# Tuning a nanobody against a CobW/HypB/UreG domain protein

The target was a CobW/HypB/UreG nucleotide-binding domain-containing protein, or possibly one domain of it.

Target sequence: MYYKRFSVGGVANVTTLDAGLVSLVEEKVHIDAIFIMTNVWADNVIEGWIGNERVLELTDFIIITNDDLVTNPRTTTQLIEIPINLDIPAGQIFKIGIRCGAAASNILGSYNYTKLP

Starting nanobody: QVQLQESGGGLEQAGDSLRLSCAASGLTSSNYVMGWFRQAPGKEREFVAYIFWRNGYAYYTNSVKGRFTISRDNAKNTVYLQMNSLKPEDTAVYYCARLNSWVGLRKAESYQYWGQGTQVTVSS

In silico complex, binder last:
């Protein structure tokens, strides 16, 4: 069981991607999960990409608990698990990222993965 | 392991309501997604709705939005599909499915566990 950290500084109105988790021909990777938090509740979209295909598209409301419905998402200091359970094709990269609205937001966390024989 | 059993299908008239149930067993995590799909004769399974187990967030295909409601009962490990204002076009076998991932939420091929299906028939 392995972890690779990411920290992505988002940019308003565009998608910003991490460098990603690489799957090699000689050592393929299975991604089990993403552990993630965002610094701001801002109606952002969490994206996951393999190559040029977007395989994950989630509103950031899903990773923020319902107990913070008022105005202050800073009470969410813990990482939220996004289960992926996907083999990354050999020679491909899985990249987590954020598509921001008008206000820039950041994500940070880790890829959680295993290496395939 | 994970077993899913749908119930509640039947013959209804247009405009009627019907509630489908999906009892789940063998569940050990709360971080999964449950979905409803349907398959009319000669067609591929189509996405109807999904619900995130952890917080109840739900999403619907456009043709059922406003008429169907997906819900869950945490204590009974059961997912429901409340179908109101039924139309003949809703006639299909309805399948409950589970996805242990948040990837491919609207794609049938992403779901790993399926029930046997329950027939819903809506006549005019």
């Amino acid at each position: 069981m392995y972890y690779k950290r990411f920290s992505v500084g988002g940019v308003a109105n565009v998608t910003t991607l991490d460098a990603g988790l690489v799957s090699l021909v000689e050592e393929k990777v299975h991604i089990d999960a993403i552990f993630i938090m965002t610094n701001v509740w801002a109606d952002n979209v969490i994206e996951g990409w393999i190559g040029n295909e977007r395989v994950l598209e989630l509103t950031d409301f899903i990773i923020i608990t319902n107990d913070d419905l008022v105005t202050n998402p800073r009470t969410t200091t813990q990482l939220i698990e996004i289960p992926i359970n996907l083999d990354i094709p050999a020679g491909q990269i899985f990249k987590i990222g954020i598509r921001c609205g008008a206000a820039a937001s950041n994500i940070l966390g880790s890829y959680n993965y295993t290496k395939l024989p | 392991q994970v077993q899913l059993q749908e119930s509640g299908g039947g013959l209804e008239q247009a405009g009627d309501s019907l509630r489908l149930s999906c009892a789940a067993s063998g569940l050990t995590s709360s971080n999964y997604v449950m979905g409803w799909f349907r398959q009319a004769p000669g067609k591929e399974r189509e996405f109807v709705a999904y619900i995130f187990w952890r917080n109840g967030y739900a999403y619907y295909t456009n043709s059922v939005k406003g008429r169907f409601t997906i819900s869950r009962d945490n204590a009974k490990n059961t997912v429901y599909l409340q179908m109101n204002s039924l139309k003949p076009e809703d006639t299909a076998v309805y399948y409950c499915a589970r996805l242990n991932s948040w990837v491919g939420l609207r794609k049938a091929e992403s779901y790993q566990y399926w029930g046997q299906g329950t027939q819903v028939t809506v006549s005019s």

The site centred on two target stretches, V55 to I64 and I80 to N85, which mix hydrophobic side chains, acidic residues and accessible backbone. The binder's CDR2 sat against target I62, while CDR3 ran along target P83 to N85. Numbering is sequential along each chain, not an antibody scheme. Every structure and outcome here came from computation, not experiment.

## Step 1: V to I at position 103

Binder V103, in CDR3, rested against target V55 and I84. Predicted binding came out about level with the starting design, so valine stayed. Isoleucine also reached target L56, but binder R54 lost its hydrogen bond to the target I62 backbone, perhaps cancelling the benefit.

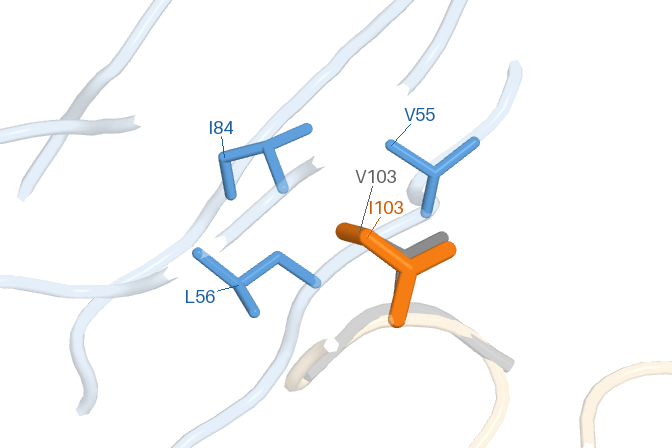
V to I at position 103 near target V55, L56 and I84, with the old side chain gray, the new one orange and target residues blue. Throughout, dashed lines are the polar contacts of just the one model drawn; a bond that most other predictions lack is treated as absent in the text.

## Step 2: F to W at position 52

Binder F52, in CDR2, leaned on target I62. Modelled binding deteriorated sharply, and the change was dropped. The variant could not be placed reliably; the larger ring may not have fitted.

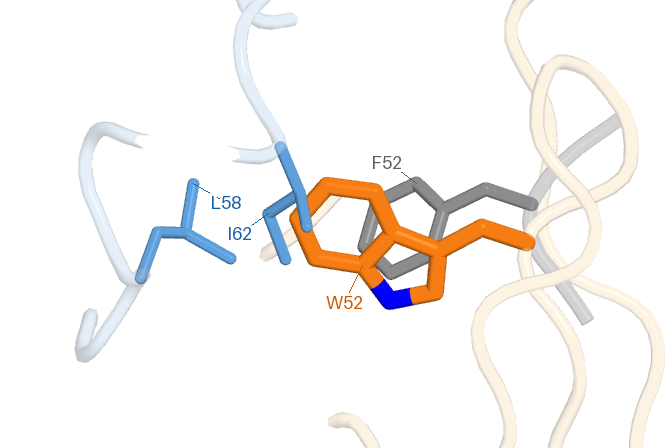
F to W at position 52, beside target L58 and I62.

## Step 3: L to A at position 105

Binder L105, in CDR3, only grazed target L58. Predicted affinity fell, so leucine stayed. No dependable pose emerged, and such a light contact does not explain the loss.

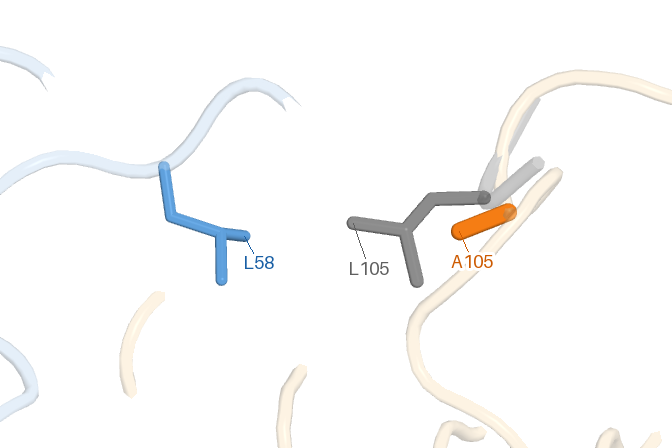
L to A at position 105, beside target L58.

## Step 4: N to Y at position 55

Binder N55, in CDR2, brushed target F61, I62 and N66. With tyrosine, the nanobody became a tighter predicted binder and the best design so far. Y55 settled against target I62 and I80. Its ring probably covered these hydrophobic side chains better than asparagine, outweighing the loss of binder R54's hydrogen bond to target I62.

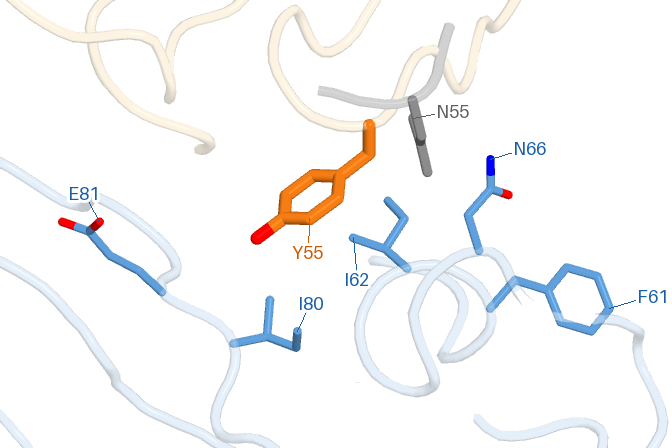
N to Y at position 55, among target F61, I62, N66, I80 and E81.

## Step 5: Y to R at position 55, S to I at 101, W to Y at 102

Binder Y55 contacted target I62 and I80. In CDR3, S101 hydrogen-bonded to the target backbone at P83 and I84, while W102 covered target L58, I62, I82 and P83. Computed binding was much weaker, with no reliable pose, and the set was discarded. Isoleucine lacks serine's hydroxyl and arginine brings charge to a hydrophobic patch, but neither effect was isolated.

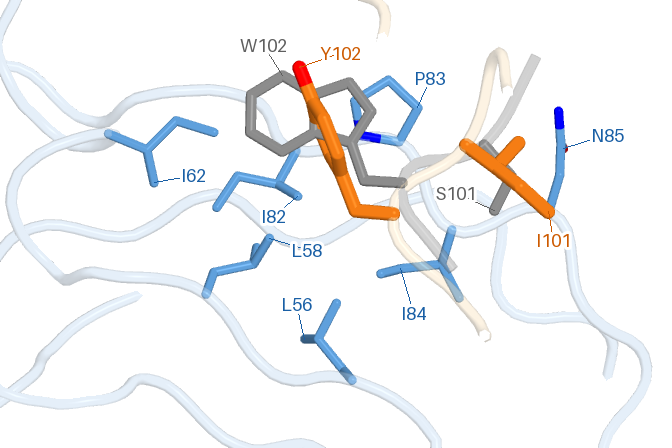
W to Y at position 102 and S to I at 101, near target L58, I62, P83 and I84.

## Step 6: F to W at position 52, Y to R at 55, W to K at 102

All three original aromatics touched target I62, and binder F52 and W102 also met target L58. The predicted result was a large loss against the best design so far, which stood. No convincing complex formed. Tryptophan at 52 had already hurt alone, and two positive charges on a nonpolar surface may have compounded that.

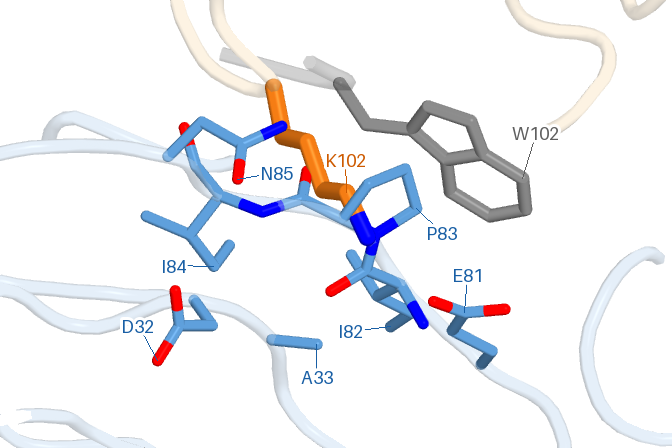
W to K at position 102, overlaid on the earlier pose, near target I82, P83 and I84.

## Step 7: F to D at position 52, S to K at 101, L to K at 105

Binder F52 lay against target L58 and I62, S101 bonded to target backbone, and L105 skimmed target L58. Modelled binding deteriorated greatly, and nothing was kept. The pose was uncertain, but burying charges among hydrophobic residues would plausibly be costly.

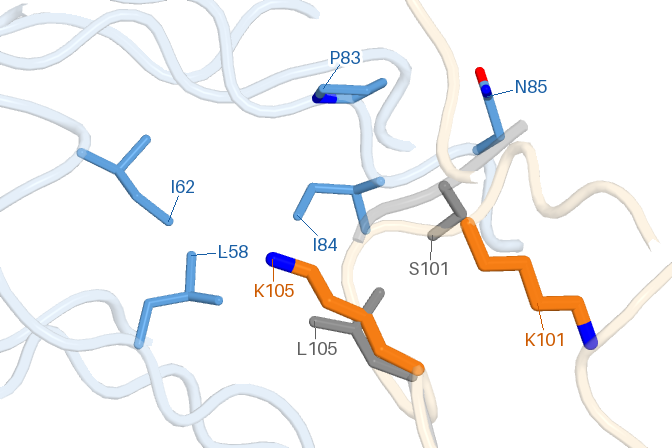
S to K at position 101 and L to K at 105, overlaid on the earlier pose, near target L58, P83 and I84.

## Step 8: N to F at position 31, Y to F at 57, G to S at 104

Binder N31, in CDR1, hydrogen-bonded to target E81 and rested on P83. Binder Y57 touched target I62, and G104 grazed target V55. Expected affinity fell, so the set was rejected.

F57 kept its contact, and S104 gained a backbone hydrogen bond with target V55. F31, however, only brushed target E81 and P83. Losing asparagine's hydrogen bonds is a plausible cause, though it was not tested separately.

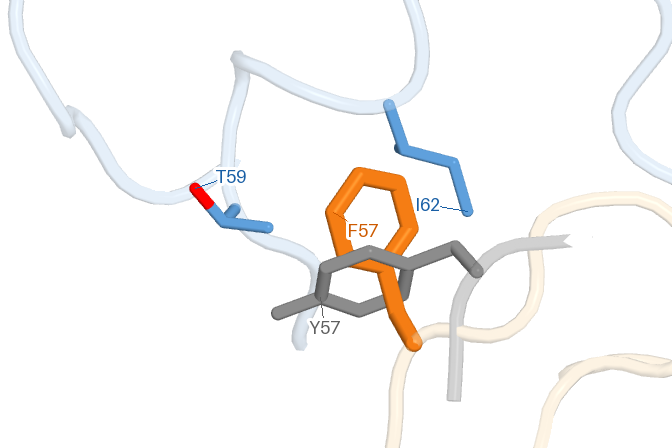
Y to F at position 57, beside target T59 and I62.

## Step 9: G to I at position 104

Binder G104, in CDR3, scarcely met target V55. With isoleucine there, the nanobody became a weaker predicted binder, and glycine stayed. Yet I104 added packing and a backbone hydrogen bond with target V55, and binder V103 reached target L56. The contacts do not explain this loss.

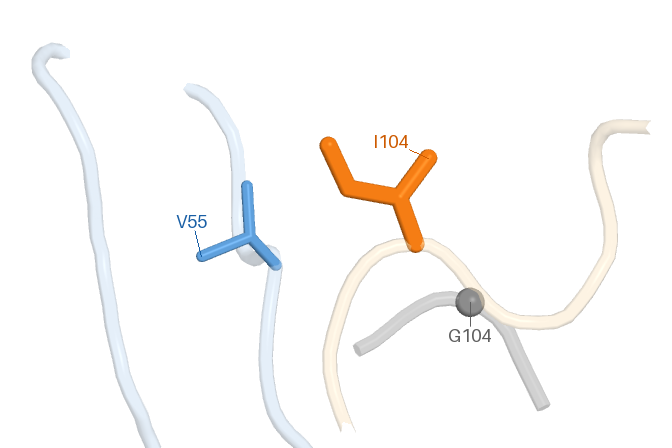
G to I at position 104, beside target V55.

## Step 10: F to L at position 52, W to A at 102, V to I at 103

Binder F52 and W102 shared target L58 and I62, with W102 also covering target I82 and P83. Binder V103 lay against target V55 and I84. Computed binding was stronger, making this the best design so far.

L52 still touched target I62, and I103 extended to target L56. A102 gave up tryptophan's packing but retained the backbone bond with target P83. Elsewhere, binder Y55 and G104 gained hydrogen bonds to the target backbone at E81 and V55, respectively, and binder R106 formed a salt bridge with target E57. Less bulk may have let the loops seat better, though the credit belongs to the combination.

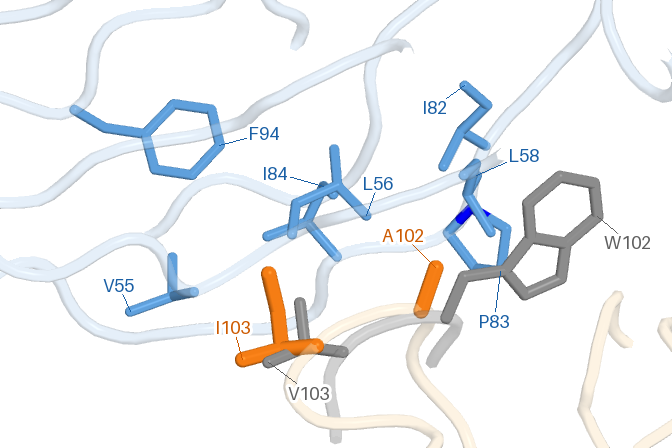
W to A at position 102 and V to I at 103, near target V55, L56, P83 and I84.

## Step 11: Y to S at position 57, N to S at 100, R to Y at 106

Binder Y57 lay across target T59, F61 and I62, the backbone of N100 bonded to target N85, and R106 paired with target E57. The prediction was a loss of binding, so none carried forward.

The pose shifted. S57 bonded to the target backbone at I62 and I64, and S100 preserved its bond, but the salt bridge and binder G104's backbone bond vanished. The new bonds apparently could not replace these and the aromatic packing.

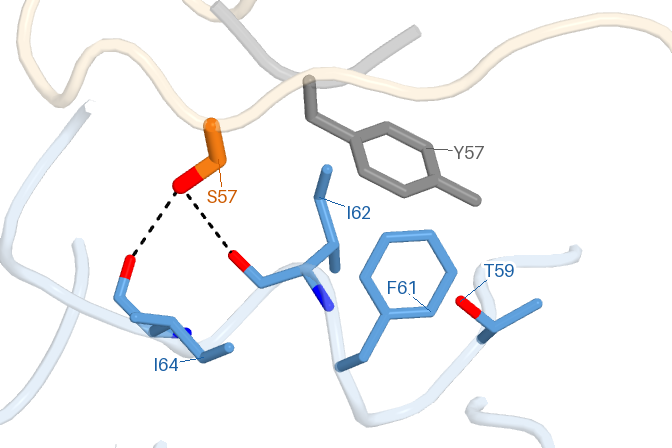
Y to S at position 57, among target T59, F61, I62 and I64.

## Step 12: Y to T at position 50, L to S at 52, Y to F at 59

In CDR2, Y50 brushed target E57 and L58, L52 contacted target I62, and Y59 rested on target T59. Modelled binding deteriorated severely, and the set was dropped. In a shifted pose, F59 met target L58 and I62, but T50 and S52 made no lasting contact. Binder G104's backbone bond and R106's salt bridge also disappeared, suggesting that CDR2 packing helped position CDR3.

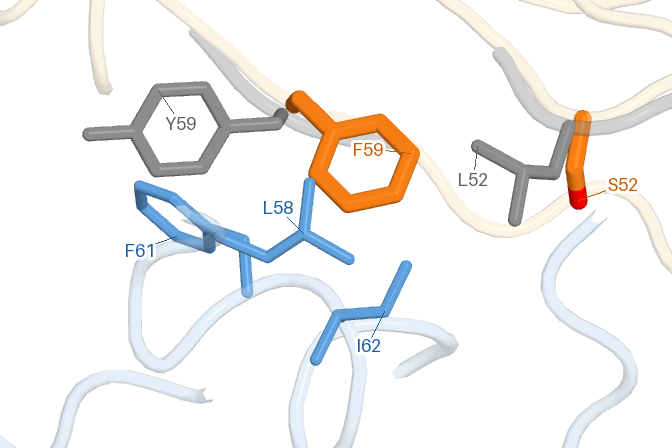
Y to F at position 59 and L to S at 52, with the old binder overlaid on the new pose, near target L58, F61 and I62.

## Step 13: Y to F at position 59, I to Y at 103, L to V at 105

Binder Y59 touched target T59, I103 nestled among target V55, L56 and I84, and L105 grazed target L58. Predicted affinity fell steeply, so the best design so far stood. There was no trustworthy pose. Tyrosine may have been too large at 103, but the other changes could have contributed.

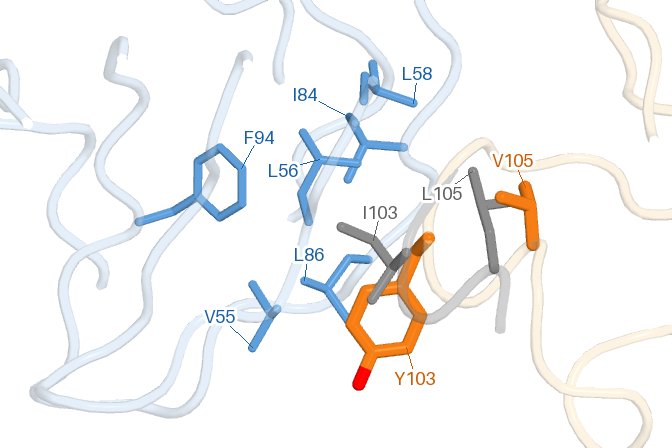
I to Y at position 103 and L to V at 105, near target V55, L56, L58 and I84.

## Step 14: Y to H at position 59, A to F at 102, I to P at 103

Binder Y59 and I103 had those same contacts, while A102 shared a backbone bond with target P83. Once changed, the nanobody became a far weaker predicted binder and was set aside. Its placement was unresolved. Proline restricts the backbone and might have disturbed the neighbouring bond.

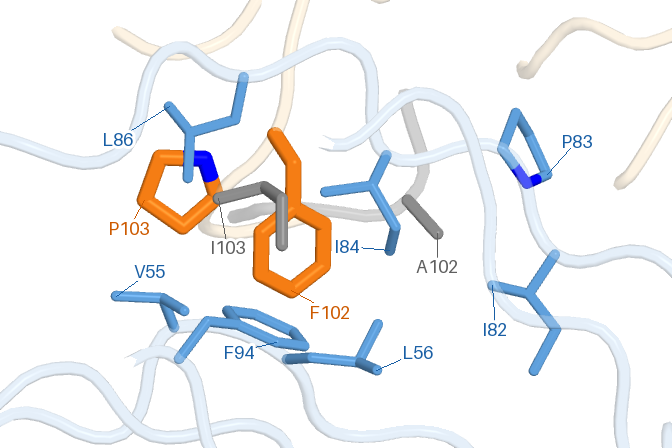
A to F at position 102 and I to P at 103, overlaid on the earlier pose, near target V55, P83 and I84.

## Step 15: Y to F at position 32, G to I at 104, L to P at 105

Binder Y32, in CDR1, had no persistent target contact, G104 bonded to the target V55 backbone, and L105 skimmed target L58. Computed binding was stronger, and this became the best design so far.

I104 kept the backbone bond and added packing against target V55, while F32 and P105 made no stable contact. Binder L52 reached target P83, and I103 lost target L56. Since I104 alone had hurt in step 9, context seemed to matter. Proline may have stiffened the loop favorably, or the step 10 changes may have made room.

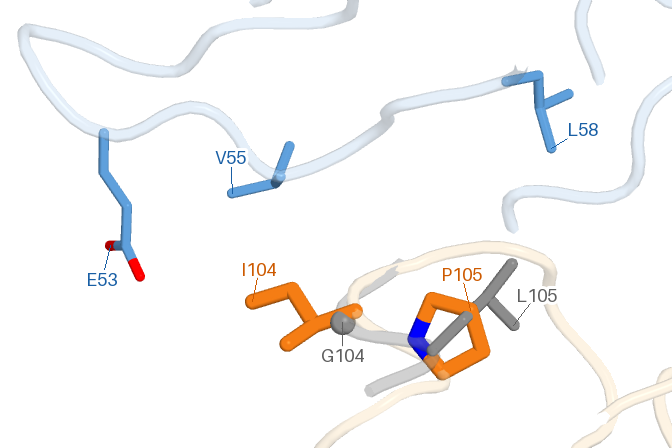
G to I at position 104 and L to P at 105, near target E53, V55 and L58.

## Step 16: S to G at position 101, A to F at 102, I to L at 104

Binder S101, A102 and I104 hydrogen-bonded to the target backbone at I84, P83 and V55, respectively. The result was a large predicted loss, with no credible pose, and the set was rejected. Removing serine's hydroxyl while restoring bulk at 102 may have unseated the loop.

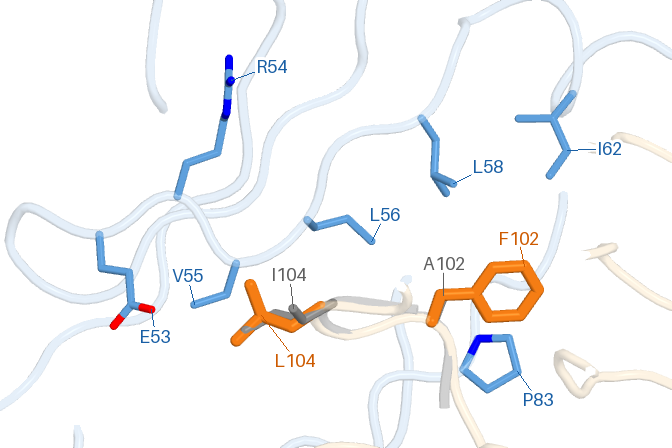
A to F at position 102 and I to L at 104, near target V55, L58, I62 and P83.

## The final design

The best design overall came from step 15 and carried F32, L52, Y55, A102, I103, I104 and P105. Its predicted binding was far better than the starting nanobody's, with moderate confidence in the modelled interface.

Final sequence: QVQLQESGGGLEQAGDSLRLSCAASGLTSSNFVMGWFRQAPGKEREFVAYILWRYGYAYYTNSVKGRFTISRDNAKNTVYLQMNSLKPEDTAVYYCARLNSAIIPRKAESYQYWGQGTQVTVSS

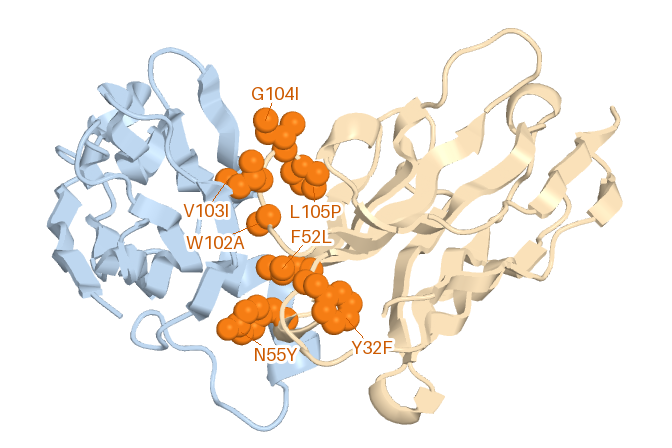
The final complex, with the target pale blue, the binder pale orange and side chains that differ from the start as orange spheres.

## What this target wants

The predictions favored a CDR3 that hydrogen-bonded along the target, with binder positions 100 to 102 meeting target P83 to N85 and position 104 meeting target V55. The preferred combination had serine at 101, alanine at 102, and branched hydrophobics at 103 and 104 against target V55, followed by proline at 105.

In CDR2, they favored a medium-sized hydrophobic at 52 and tyrosines at 55 and 57, whose rings covered target I80 and the L58, F61 and I64 patch. Polar partners completed the interface: binder N31 and R54 with target E81, and binder R106 with target E57.

Tryptophan at 52 and alanine at 105 were each disfavored alone. Combinations also fared poorly when they put charge at 52, 55, 101, 102 or 105, replaced S101, or placed phenylalanine at 102 or tyrosine or proline at 103, although individual blame there remained uncertain.